The target was an HPr domain-containing protein from an unclassified Candidatus Omnitrophota bacterium, and the binder was an antibody Fv.

Target sequence: MKVKKKMRVRAKLGLHARPAAMFVEAANKFISKIRVRKDDLVVDGKSILNILMLGVECGDEILVEAEGEDAHQAVETLQEIVDKEDV

Starting Fv: VH: EVQLVESGGGVVQPGGSLRLSCVASGFTLRRNFINWVRQAPGKGLEWVAFVMASSDAKYYAESVRGRFTISRDDSKNTVFLQMDSLRPEDTAIYYCAKLEHVLGGDRAYSYLSHWGQGTLVTVSS VL: QSALTQPASVSGSPGQSITISCTGTSSDDVNFDNVSWYRQHPGEAPKAIIFDVSKRPSGISNRFSGSKFGNTASLTISGLQAEDEADYYCAAYNYFGEVLFGGGTKVTVL

A model of the two together, with the target as the first chain:
């Protein structure tokens, strides 16, 4: 099962510092493969180093792809994280 | 030329504290990952912590979590390791190392491309 | 316990080739597609000699080569020389950026 969803990052710090850690921790709880796209770069959403280097800022749109038996739940959980506005 | 210079090691009693410094030159800390890696006498390498200055992301090995704090001063291009509640098993040479992390093509890679000379920490009565 | 298993020692004569293995013992948290190797001479800091399984940093002799098959990475030193006598560590990264080192291999040149 493959699920794709565009997400606007609401966190004031983007996908850096605490929000990045929350995203990666959540992604690692799912069996599905997680990919995150920004512009022409596609990275492993379970890798903190990849997420930090992707350079996602507040207000940026990313494409989150999940592939696996828990793909729907993964995308829902990751959407909730990127929707948080607090740092 | 990339260089890393550690300092602040010494002898301390169990329960004591030390603060290590790693001065970077030839690059800025921004967008770079700096790691602490330690090596107990006669033993192998053990990763301790890293920080990425631009994102204030900090990660610790389980063996030091809650006792060690990594931090930075970007104006001095310096990374610190504050070590509290020190134990005899924390005795080691402490290295700082620059992580090379590259995104490209269909893969990414990471490795510790540059290392300092190390600073010795001895925890004993 | 190290998540990466290396032999404790390997020896060879000058001019021979030797191979050091590095086997992953945990599959889900470790990215074994990005293995690196470090050489450490006595009293010195480690130095990167192989990254991304098989690539050499600038200044590293082509006598050092790396490969991977399944969950085992290998470092091969061809044309063994006295200065190759050192400790060698493999390393890989978990998803949270932790570097996982092998236990190290002492190379002796006979």

The site centered on a hydrophobic helical patch of I48, L49, L52 and M53, with H16, V24, E25, N28 and V43 around it. Target residues appear without a prefix; binder residues carry H: or L: for the heavy or light chain, numbered sequentially along each. All structures and binding effects were predicted, not measured. Each mutant was built on and compared with the baseline, the best design up to that point.

With H:S55T, H:L103I and H:A108S, predicted affinity fell sharply. H:S55 had rested against H16, and H:L103 against V43, N50 and M53. The mutant could not be docked reliably, so contacts offered no explanation.

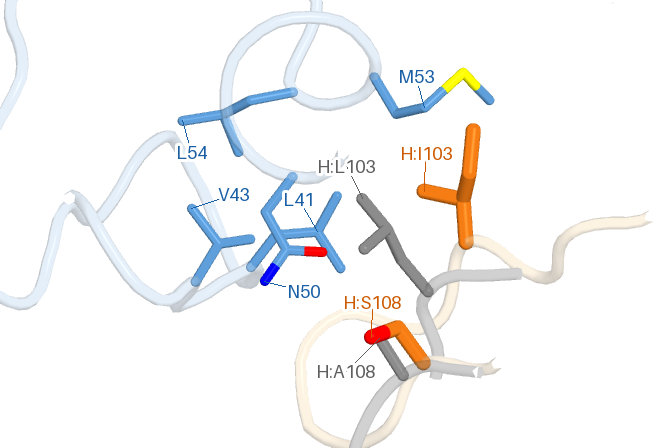
H:L103I and H:A108S overlaid on the baseline pose near V43, N50 and M53, with old side chains gray, new ones orange and target residues blue. Dashes in these pictures mark polar contacts in a single prediction; the text goes by what most predictions agree on, which may be fewer bonds.

The binder with H:S55T, L:Y95F and L:G97S was predicted to underperform the baseline badly. L:Y95 had lain against N28, K46 and S47, hydrogen-bonding to I48 backbone to backbone. No dependable pose emerged. H:S55T was shared with the previous mutant, making it a suspect, though it was never tested alone.

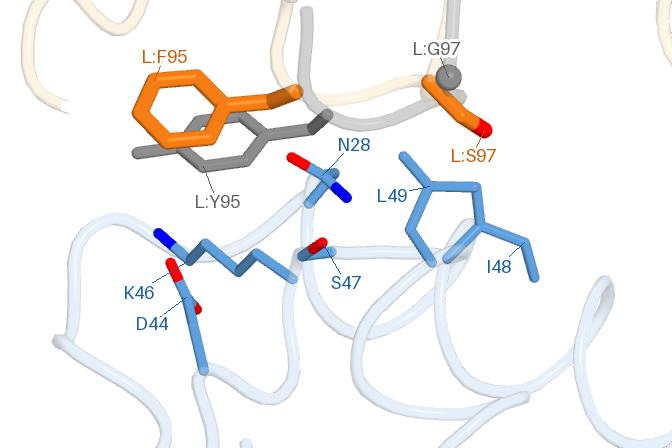
L:Y95F and L:G97S overlaid on the baseline pose near N28, K46, S47 and I48.

H:F33S, H:M52F and H:Y59Q left the modelled interface about as strong as before. H:S33 gave up the packing on L49, L52 and M53, and H:Q59 that on I48, while H:F52 still covered L52 and M53. The new aromatic ring, or a new salt bridge from H:D106 to R35, may have compensated.

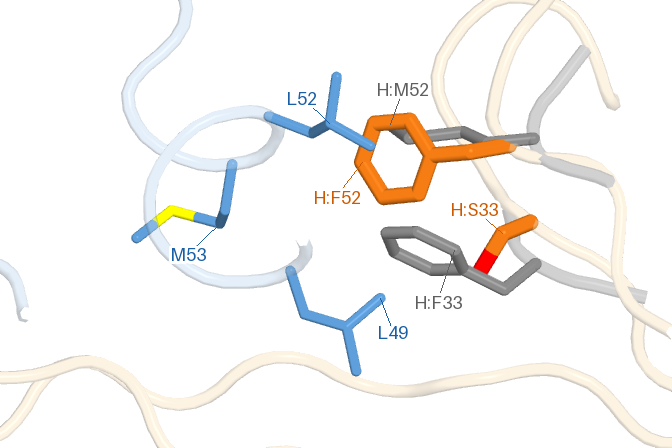
H:M52F and H:F33S beside L49, L52 and M53.

H:F33L, L:Y95D and L:G97K made the Fv a much looser predicted partner. Its placement became uncertain. Two contacting aromatic rings had gone, and a long, charged lysine had replaced a glycine grazing hydrophobic I48 and L49; any of these could have hurt.

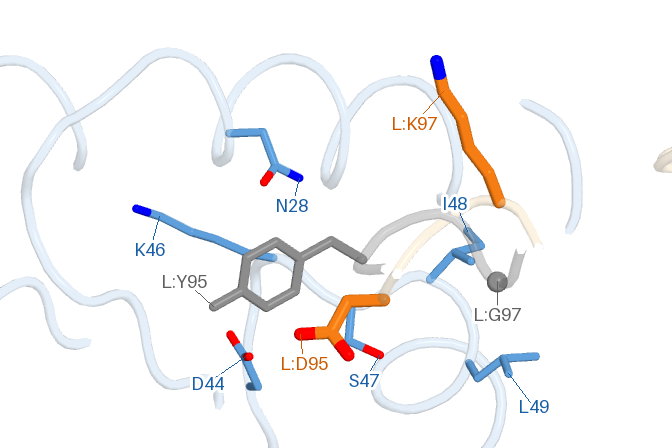
L:Y95D and L:G97K near N28, D44, K46, I48 and L49.

Computationally, the binder carrying H:R31L, L:Y93L and L:Y95E bound less well than the baseline. No pose was trustworthy. H:R31 had only brushed M53 and L:Y93 had made no consistent contact, so suspicion fell mainly on exchanging the L:Y95 ring for an acid.

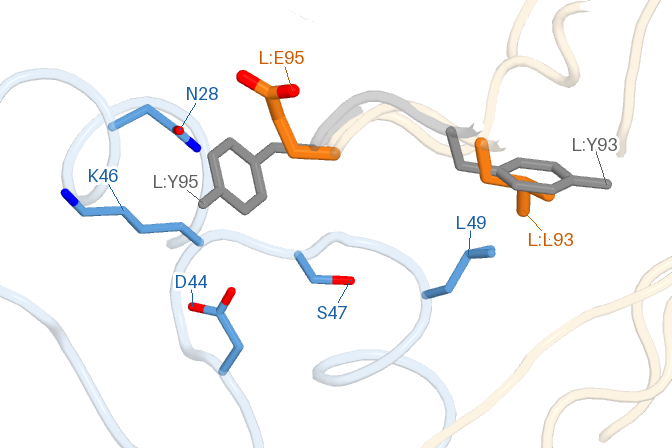
L:Y95E and L:Y93L near N28, D44, K46 and L49.

With H:S55E, H:Y59R and L:Y95E, expected affinity dropped steeply. Charges replaced neutral side chains that had touched H16, I48 and N28, and docking was again unreliable. Burying charge at these contacts was plausibly costly.

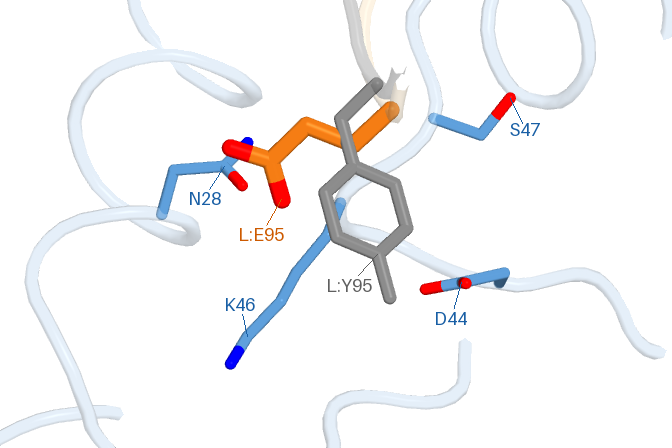
L:Y95E overlaid on the baseline pose near N28, D44, K46 and S47.

The binder with H:M52Y, H:S55N and L:F96M was predicted to outbind the baseline by a wide margin, and replaced it. H:Y52 kept the packing on L52 and M53, and the H:N55 amide added a hydrogen bond to H16. Flexible L:M96 left E25 and N28 for A21 and I48, keeping V24, a more uniformly hydrophobic setting. H:Y59 gained a hydrogen bond to the A17 backbone, H:F50 reached L52, and L:Y95 shifted from K46 and S47 toward V24. No single substitution could be credited.

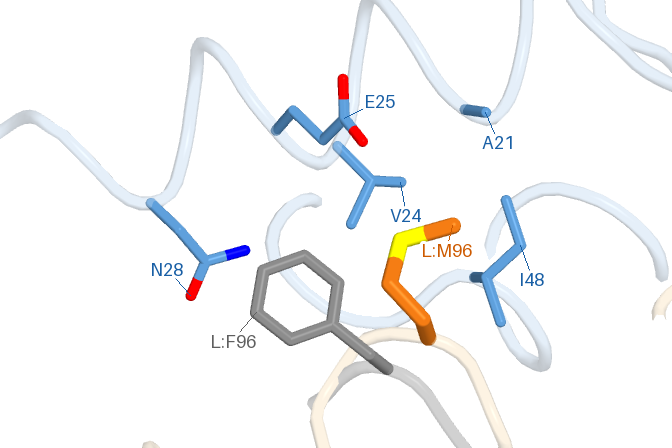
L:F96M among A21, V24, E25, N28 and I48.

H:F33M, H:L99Y and H:H101I greatly weakened the modelled interface. No reliable pose remained. All three positions had faced L49, and H:H101 had also hydrogen-bonded to N50, which an isoleucine side chain cannot do. Tyrosine may also have crowded the space at H:99.

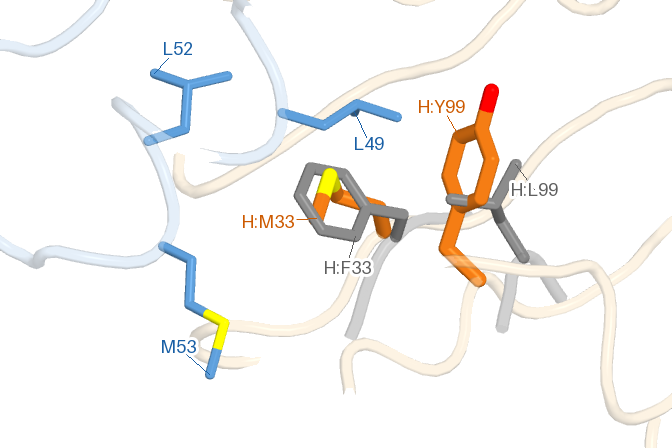
H:F33M and H:L99Y near L49, L52 and M53.

H:A57V, H:H101L and H:D106E gave a far looser predicted partner. H:V57 still touched L52, and H:E106 kept the baseline's salt bridge to R35. H:L101, however, held only M53, losing L49 and the N50 hydrogen bond, while H:F33, H:Y59 and H:L103 also shed contacts. This suggested that the histidine supplied a fit and polarity that leucine lacked.

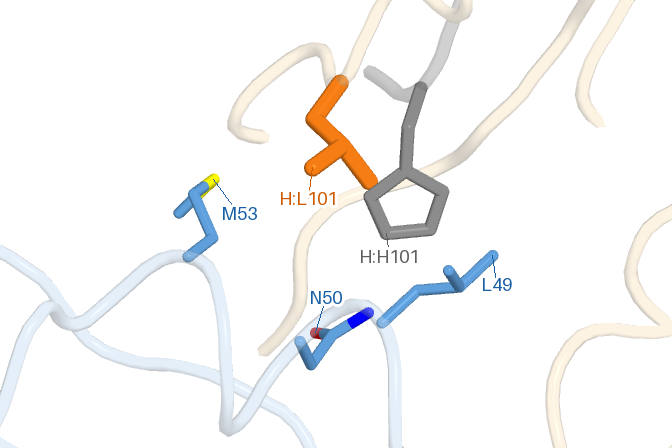
H:H101L beside L49, N50 and M53.

Computationally, the binder carrying H:N55D, H:L103I and L:Y95H bound comparably to the baseline, which was retained. H:D55, shaped like asparagine, preserved the hydrogen bond to H16. H:I103 lost L41 but held V43, N50 and M53. L:H95 gave up V24 and E25 while keeping N28 and the backbone bond to I48, so those outer contacts appeared dispensable here.

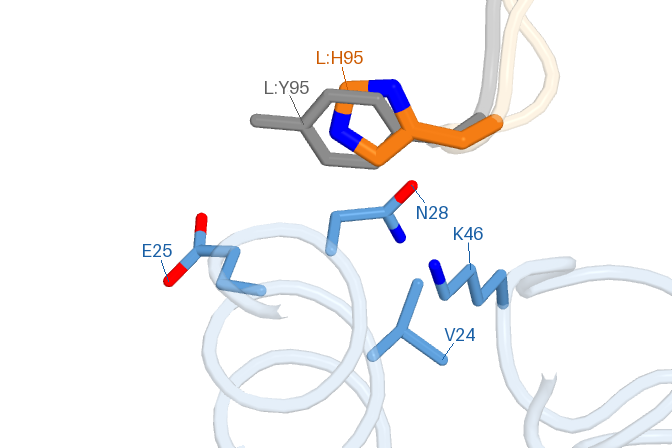
L:Y95H near V24, E25, N28 and K46.

With H:Y52D, H:A57T and H:L99F, predicted affinity fell heavily. The complex could not be placed with confidence. Aspartate was a poor chemical match for L52 and M53, where the tyrosine had lain, although the added bulk at H:57 and H:99 could have contributed.

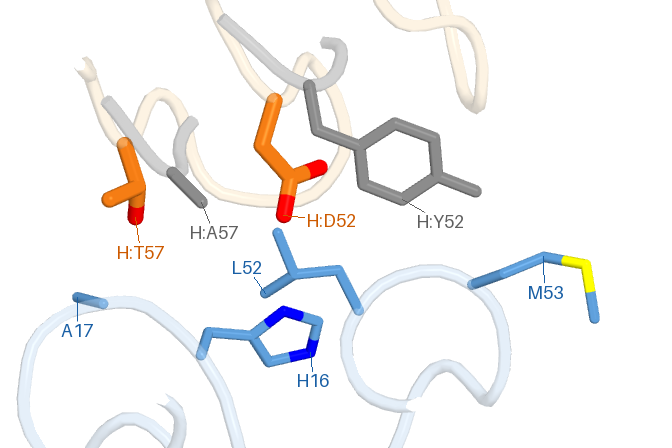
H:Y52D and H:A57T near H16, A17, L52 and M53.

The binder with H:Y52N, H:L103M and H:D106E was predicted to fall far short of the baseline. Its pose was also unresolved. Methionine and glutamate preserved the character of the residues they replaced, so the likeliest cause was again a small polar side chain at H:52, facing L52 and M53.

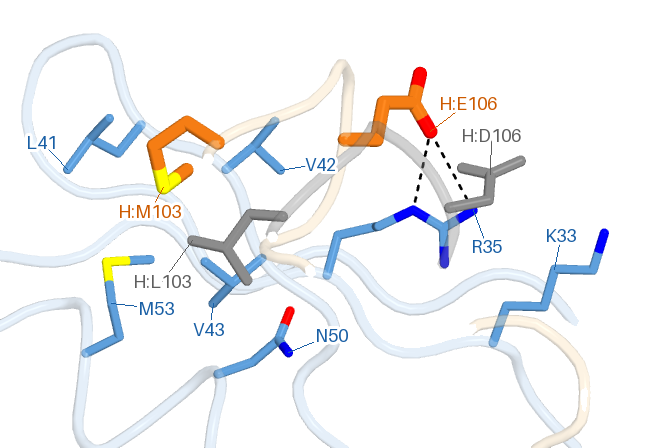
H:L103M and H:D106E near R35, L41, V43, N50 and M53.

H:G105T, H:A108P and H:S110N weakened the modelled interface severely. Yet H:P108 and H:N110 turned glancing contacts into packing on N50 and L49, and H:G104 gained a backbone bond to V42. Elsewhere, H:Y59 lost its bond to A17 and L:M96 left V24. Reshaping CDR-H3 may have gained local contacts at the expense of the overall fit.

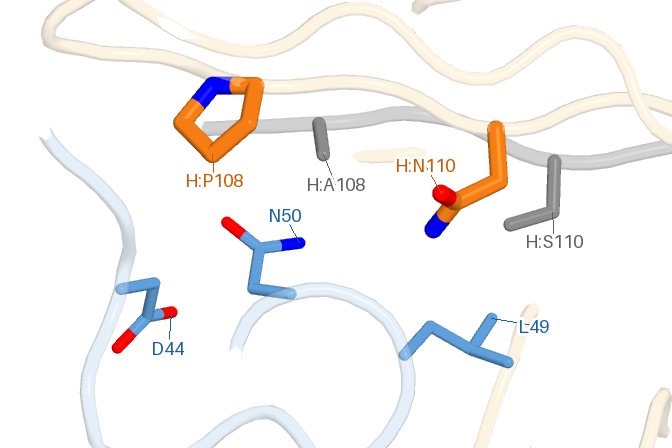
H:S110N and H:A108P near D44, L49 and N50.

H:N55G, H:L103V and L:Y95F made the Fv a looser predicted partner. L:F95 reproduced the tyrosine's contacts. Glycine lost the hydrogen bond to H16, and the shorter H:V103 no longer reached L41 or N50, making those two substitutions the more probable causes.

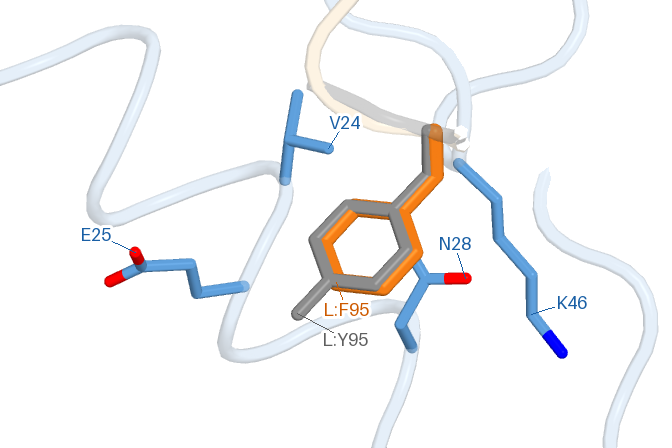
L:Y95F beside V24, E25, N28 and K46.

Computationally, the binder carrying H:A57W, H:Y59V and H:G105Q compared unfavorably with the baseline. Tryptophan extended the contact from L52 to A17 and A21, but H:V59 lost both I48 and the A17 hydrogen bond, and H:Q105 merely skimmed V42. H:F50 also left L49 and L52, and H:H101 lost its bond to N50. Extra surface at the rim apparently did not repay these central losses.

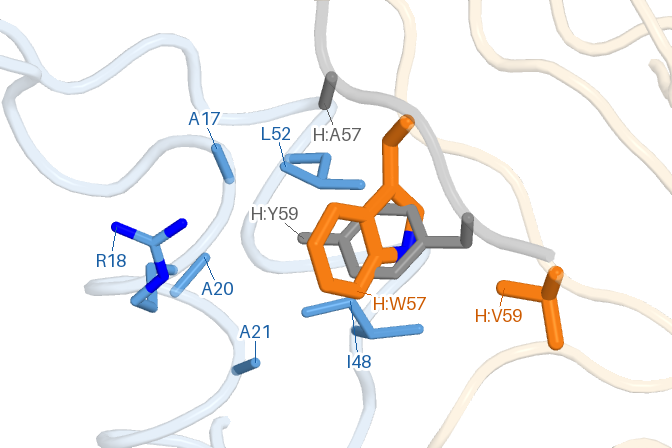
H:A57W and H:Y59V near A17, A21, I48 and L52.

With H:F33A, H:L103Y and L:Y95S, expected affinity declined. Alanine vacated L49, L52 and M53. H:Y103 kept L41 and hydrogen-bonded to the V42 backbone, but left V43, N50 and M53. L:S95 retained only the backbone bond to I48. H:Y52 also slipped off M53, so thinner cover of the hydrophobic patch was a reasonable explanation.

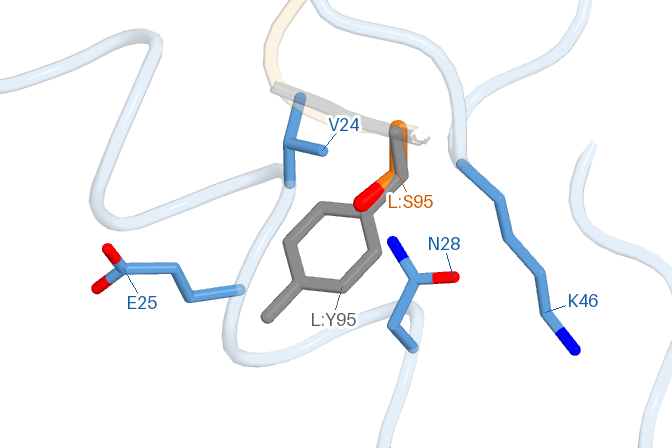
L:Y95S near V24, E25, N28 and K46.

The binder with H:G104T, H:A108S and L:V99A was predicted to outbind the baseline and took its place. Contacts did not explain the gain: H:104 and L:99 had no consistent target contact before or after, and H:108 still only grazed N50. An effect on loop shape was possible, since threonine restricts the backbone more than glycine.

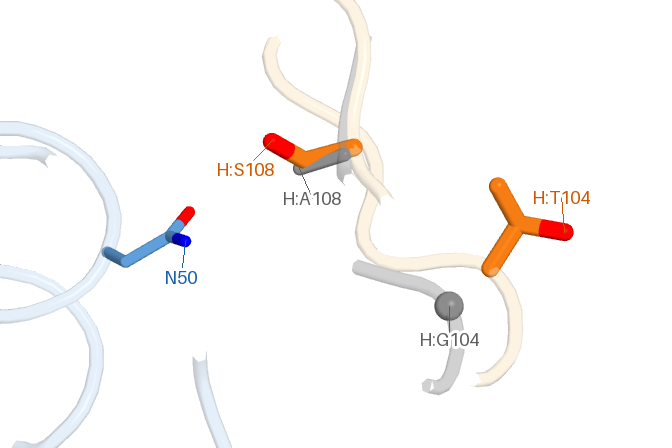
H:A108S and H:G104T with N50.

H:N55L, H:S110A and L:Y95F substantially weakened the modelled interface. H:L55 touched H16 and L52 but could not hydrogen-bond to H16. L:F95 lost V24 and E25, and H:A110 stayed marginal to L49. Because L:H95 had shed the same contacts without evident cost, the missing H16 bond was the stronger suspect.

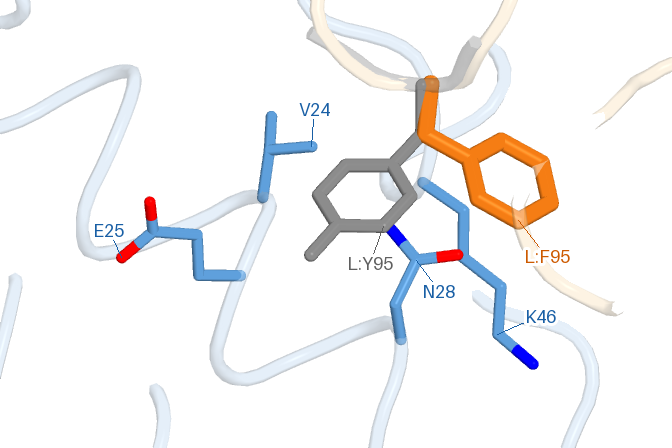
L:Y95F near V24, E25, N28 and K46.

The best design overall carried H:M52Y, H:S55N, H:G104T, H:A108S, L:F96M and L:V99A. Its predicted binding was far better than the starting Fv's, with moderate confidence in the interface.

Final Fv: VH: EVQLVESGGGVVQPGGSLRLSCVASGFTLRRNFINWVRQAPGKGLEWVAFVYASNDAKYYAESVRGRFTISRDDSKNTVFLQMDSLRPEDTAIYYCAKLEHVLTGDRSYSYLSHWGQGTLVTVSS VL: QSALTQPASVSGSPGQSITISCTGTSSDDVNFDNVSWYRQHPGEAPKAIIFDVSKRPSGISNRFSGSKFGNTASLTISGLQAEDEADYYCAAYNYMGEALFGGGTKVTVL

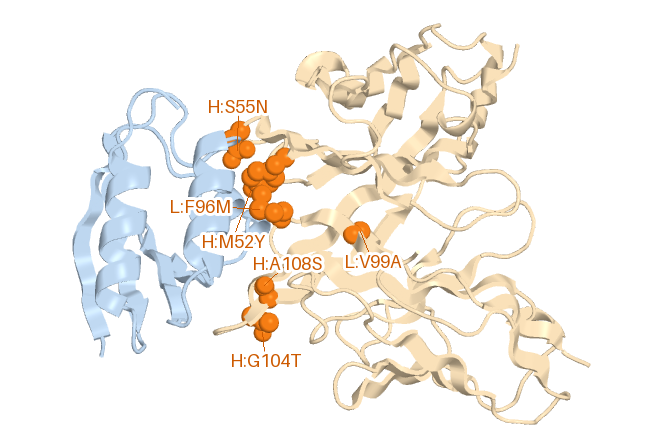
The final complex, with the target pale blue, the binder pale orange and the substituted side chains as orange spheres.

The predictions favored broad hydrophobic cover of L49, L52 and M53, supplied by aromatics at H:33, H:50 and H:52 with leucine at H:99. Leucine or isoleucine at H:103 suited V43 and M53, and methionine at L:96 suited A21, V24 and I48. Around this core they favored well-placed hydrogen bonds: asparagine or aspartate at H:55 for H16, histidine at H:101 for N50, tyrosine at H:59 for the A17 backbone, and the backbone of L:95 for I48, with tyrosine or histidine there lying against N28.

They disfavored mutants with small polar residues at H:52, acids at L:95, aliphatic replacements for H:H101, extra bulk at H:57 or H:99, or proline at H:108. Losing H:F33 and H:Y59 was tolerated only in the mutant that also gained H:F52. Because every mutant combined substitutions, these preferences for individual positions remained inferences.